The target was TATA-box-binding protein from Protostomia, a general transcription factor that recognises promoter DNA. The site spanned a broad face of β-strands and their adjoining loops, and the binder was a three-helix minibinder of 72 residues. All structures and effects described here were computed rather than measured experimentally.

Target sequence: MISKSEINLPHLQLTNISEIQDNHMTSPAVPRQSEKSMSIYGTATSVPAILYTPTFVADHVIPLLQNVVSTANLGCKLDLKKICSQARNAEYDPKTFAAVIMRIKEPRTTALMFSSGKMVCTGAKSEEDSRLATRKFARIVQKLGFASKILNFKIQNMVGSCNVKFSIRLEALVLAHGRFSRYEPELFPGLIYRMVKPRVVLLIFATGKVILTGARTKQEIHDAFENIYPILKGFKR

Starting binder sequence: MEEISIPQIQMWGLVHYMAKEFLKTEKDKKKLENLVKILASGVKDKKLSKRVEKLGKGLLKILEKEKQEEKQ

Each mutant was compared with the parent sequence, meaning the best design up to that point.

Given I38R, the model expected diminished binding. In helix 2 of the binder, I38 had rested against target R182 and I192, whereas the mutant could not be placed reliably. A positive charge beside R182 was plausibly unfavourable, and the substitution was dropped.

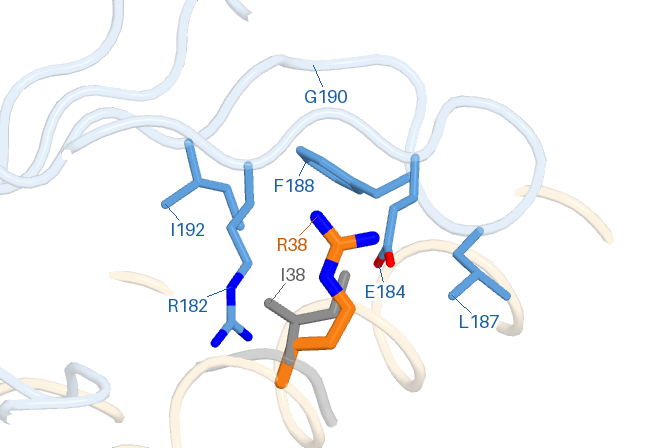
I38R near target R182, L187, F188 and I192, with the old side chain in gray, the new one in orange and target residues in blue. Here and below, any dashes link polar atoms that lie close in one sampled model; the text follows the consensus of the predictions, so the two can differ.

With the parent sequence as the baseline, K31A greatly raised predicted affinity. The helix 2 lysine had lain against target P189; alanine only grazed L187, F188 and P189, and the binder repositioned. Removing a long side chain may have let the helix settle better against this target loop. K31A was carried forward.

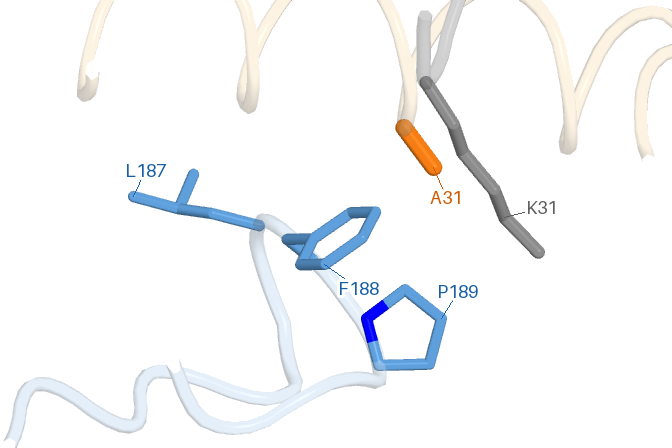
K31A beside target L187, F188 and P189.

By the model's reckoning, the I9Y/E21W/E70A mutant was a much weaker binder than the parent sequence, and its placement was uncertain. In helix 1, I9 had contacted target V69, V120 and Q156, and E21 had formed a salt bridge with target K209; E70, in helix 3, had no stable partner. Crowding by tyrosine or loss of the salt bridge could have been responsible. None was kept.

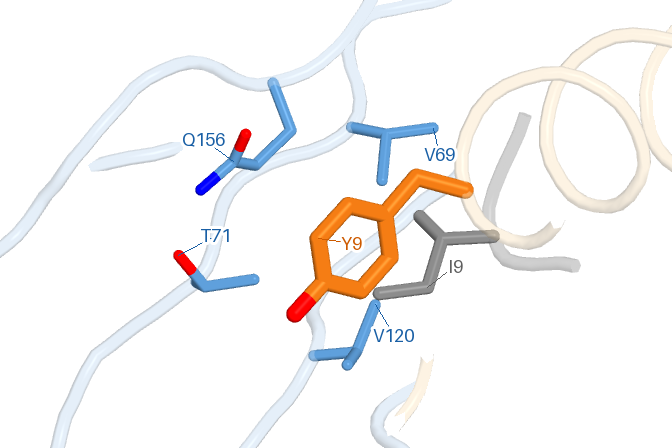
I9Y among target V69, T71, V120 and Q156.

When W12F and L59F were introduced together, predicted binding improved greatly. In helix 1, F12 kept the tryptophan's contacts with target L112, V120 and T122, while F59 in helix 3 made no consistent target contact. The binder shifted: its E66 lay against target R103 and its E70 paired with target R108, although its Q10 lost a backbone hydrogen bond to target N157. The gain may have reflected this overall reseating. Both substitutions joined the parent sequence.

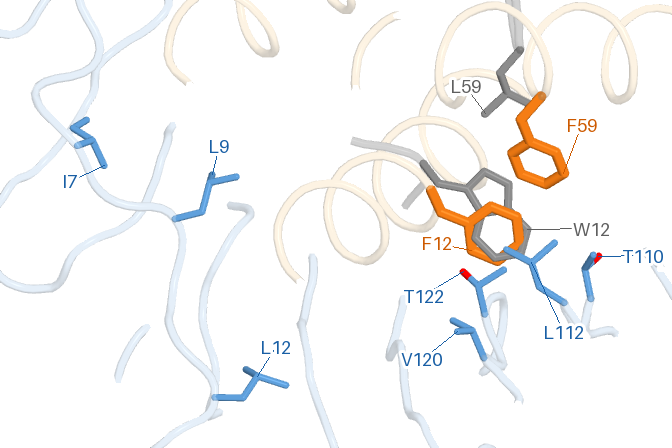
W12F and L59F, shown with target T110, L112, V120 and T122.

Introducing Q10F, H16F and M18F into helix 1 sharply lowered predicted affinity. Position 10 moved from target N157 to G214, position 16 lost its hydrogen bond to target T122, and position 18 kept target L203 and I211 but lost F188. As the binder moved, its F22 left target I211 and its L35 left target I192. Three rigid rings apparently fitted less well than the polar or flexible originals, and the mutant was discarded.

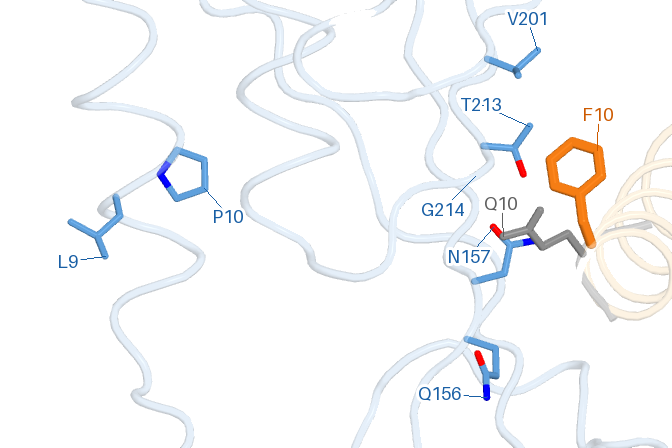
Q10F near target Q156, N157, T213 and G214.

Given E2G, I9Y and E66L, the model expected greatly diminished binding and found no dependable arrangement. Binder E2, in the N-terminal loop, had only brushed target F114, but I9 had sat on V69 and V120, and E66 had formed a salt bridge with R103 that leucine could not make. Suspicion again fell partly on tyrosine at position 9, without isolating it. The parent sequence stood.

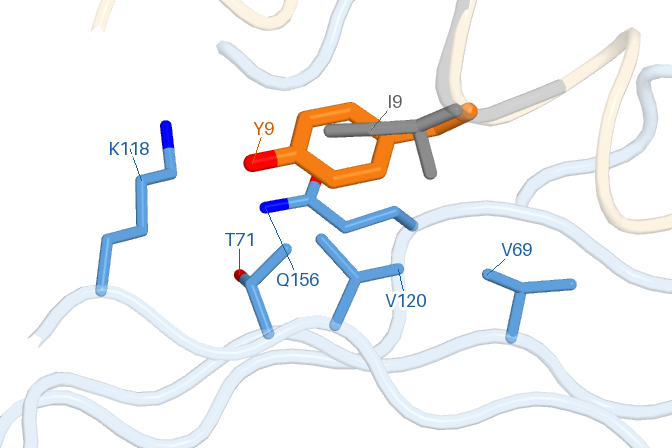
I9Y, overlaid on the parent's pose, with target V69, T71, V120 and Q156.

Relative to the parent sequence, I9L, G13N and I62W together lowered predicted affinity substantially. Binder L9 exchanged target V69 for T71 and Q156 while keeping V120. N13 retained the glycine's backbone hydrogen bond to target N67 and added bonds to N67 and N157. In helix 3, W62 pressed on target E91, I101 and R103, which isoleucine had scarcely reached. The added contacts did not explain the loss, though extra bulk may have forced the accompanying shift in pose. All three were set aside.

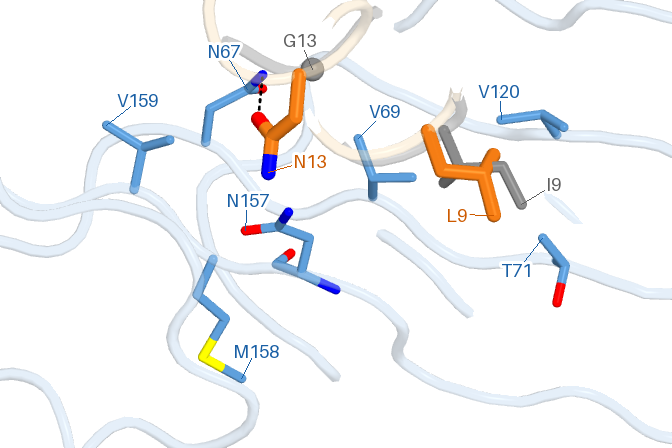
G13N and I9L near target N67, V69, V120, N157 and V159.

The F12Y mutant was, by the model's reckoning, a far weaker binder. Tyrosine kept target L112 but lost V120 and T122, and a new contact between binder I9 and target T71 did not compensate. The hydroxyl was probably poorly accommodated on this largely nonpolar patch, so F12 stayed.

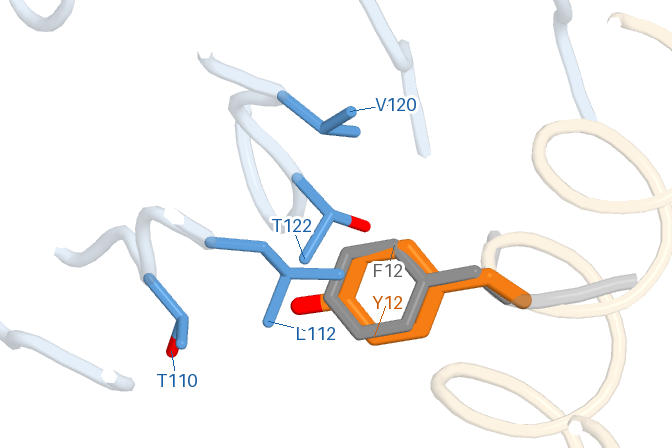
F12Y with target T110, L112, V120 and T122.

When L35A was introduced, predicted binding weakened severely, leaving no well-defined complex. In helix 2, L35 had nestled among target F188, I192 and L203. Alanine was presumably too short to fill this hydrophobic patch, and leucine was retained.

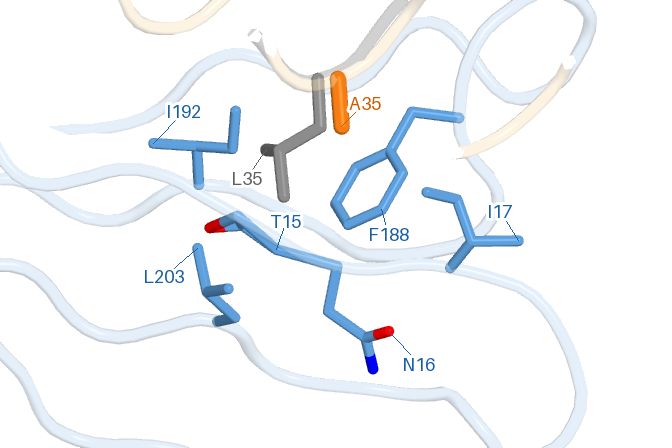
L35A facing target F188, I192 and L203.

Introducing A31V lowered predicted affinity markedly. Valine leaned on target F188, which alanine had only skimmed, and the binder moved. Its Q10 gained hydrogen bonds to target Q156 and N157, and its S41 gained one to R182, but its L35 lost target I192. Together with the lysine result, this suggested that position 31 had little room to spare. A31 was kept.

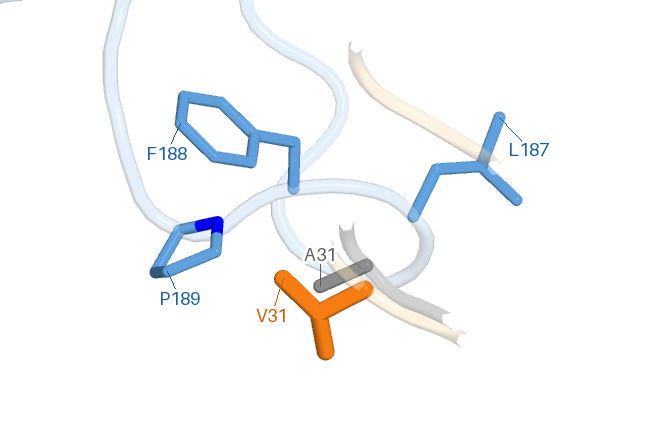
A31V beside target L187, F188 and P189.

Given L35Y, the model expected much poorer binding and could not position the binder with confidence. Tyrosine was likely too large or too polar for the space leucine occupied among target F188, I192 and L203. Since alanine had also fared badly, the patch appeared to need a close fit, and L35 remained.

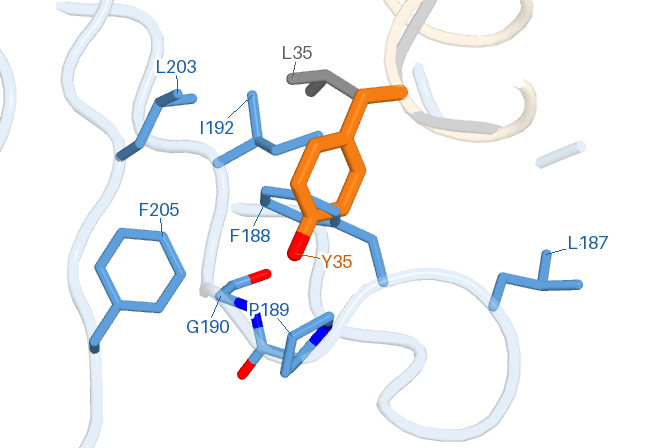
L35Y, overlaid on the parent's pose, with target F188, I192, L203 and F205.

Against the parent sequence, F12E with L35E greatly reduced predicted affinity, and no reliable binding mode emerged. Binder F12 had covered target L112, V120 and T122, and L35 had covered F188, I192 and L203. Burying a carboxylate on either patch would probably have been costly, and neither substitution was adopted.

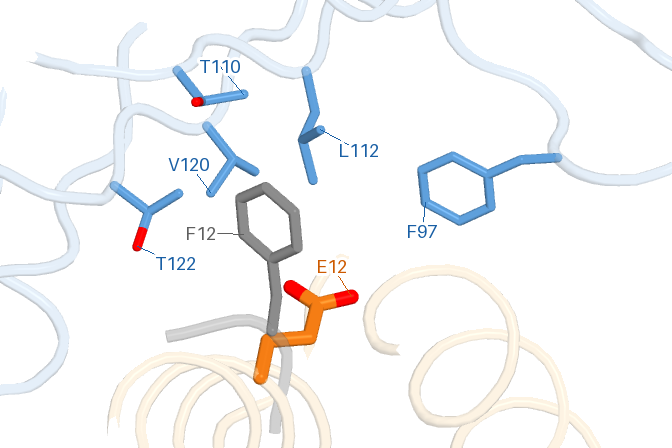
F12E near target F97, L112, V120 and T122.

As the model judged it, the F12W mutant was a far weaker binder, with an unresolved position on the target. This reversion supported a role for phenylalanine in the earlier W12F/L59F gain. Tryptophan had contacted target L112, V120 and T122 when the binder carried L59, so its larger ring may have been especially awkward in the F59 background. F12 was retained.

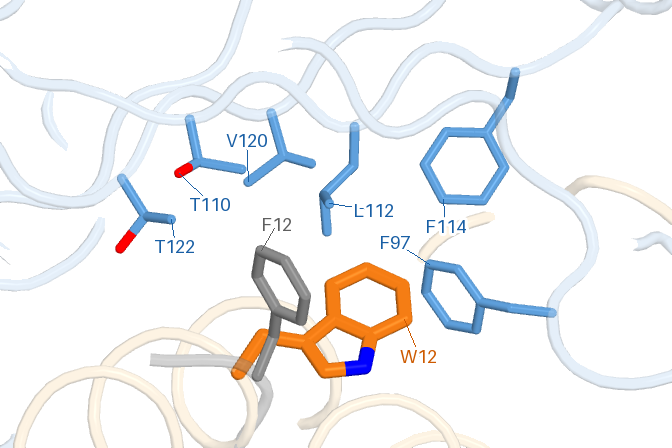
F12W near target F97, L112, F114, V120 and T122.

When I4P, I6L and L55D were introduced, predicted binding improved. In the N-terminal loop, P4 preserved contacts with target F114 and K118. In helix 1, L6 engaged target Q156 more fully than isoleucine had, whereas D55 in helix 3 largely gave up target F97. In the shifted complex, binder M1 and Q10 gained backbone hydrogen bonds to target S115 and N157, respectively, and I9 reached T71, while F12 lost V120 and T122. Proline may have stiffened the loop, but no substitution could be credited alone. All three were carried forward.

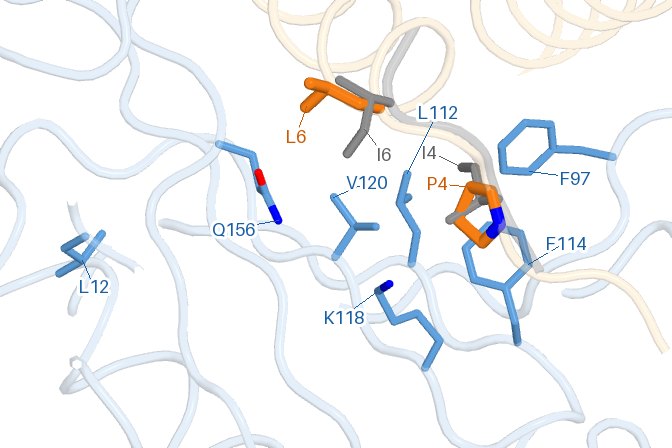
I4P and I6L with target F114, K118 and Q156.

Introducing E3S and I9N lowered predicted affinity steeply. Binder E3 had lain along target K118, and I9 against T71, V120 and Q156; both replacements kept only glancing contact. The binder shifted, and its M1 and I38 lost backbone hydrogen bonds to target S115 and R194, respectively. Losing an acid beside a lysine and a hydrophobic group over the strands could each have contributed. The mutant was not kept.

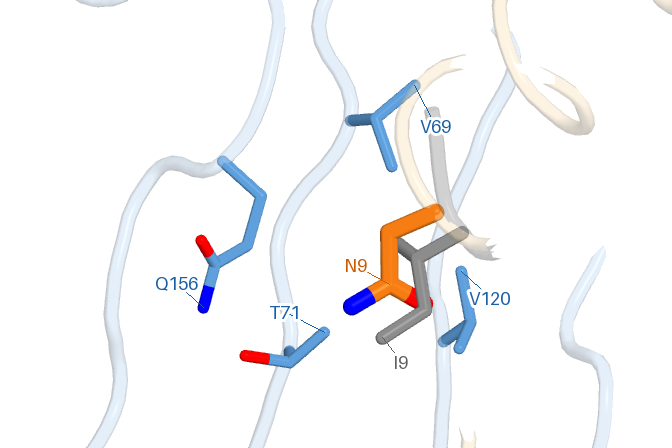
I9N among target V69, T71, V120 and Q156.

The best design overall carried I4P, I6L, W12F, K31A, L55D and L59F. It had a confidently modelled interface and was predicted to bind far better than the starting design.

Final binder sequence: MEEPSLPQIQMFGLVHYMAKEFLKTEKDKKALENLVKILASGVKDKKLSKRVEKDGKGFLKILEKEKQEEKQ

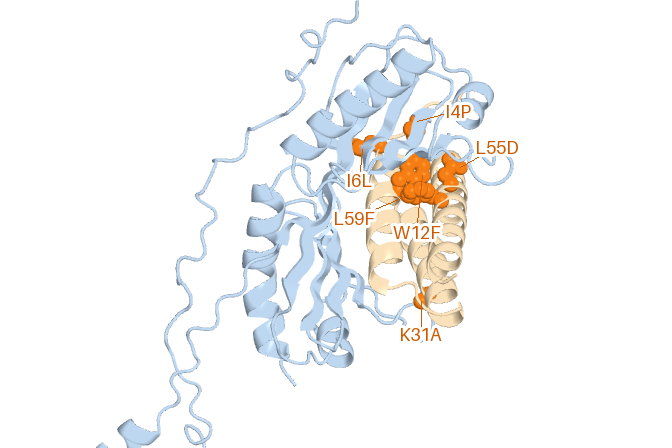
The final complex, with the target in pale blue, the binder in pale orange and the side chains that differ from the start as orange spheres.

Overall, the predictions favoured closely fitting nonpolar side chains over this target's strands. The clearest preferences in the binder were phenylalanine at position 12, finally against target F97 and L112; leucine at 35, among F188, I192 and L203; alanine at 31, beside the L187–P189 loop; and isoleucine rather than arginine at 38, next to R182. Isoleucine at 9 also appeared preferable, although it was never changed alone.

The final model drew further support from binder Y17, M18 and F22 around target I211, and from F59 and I62 on target F97 and I101. Its polar contacts included hydrogen bonds from binder Q10, G13 and H16 to target N157, N67 and T122, respectively, and the salt bridge from binder E66 to target R103. The predictions disfavoured larger rings or a hydroxyl at 12, a smaller or bulkier residue at 35, lysine or valine at 31, and charge on the hydrophobic patches. Additional contacts did not by themselves raise predicted affinity.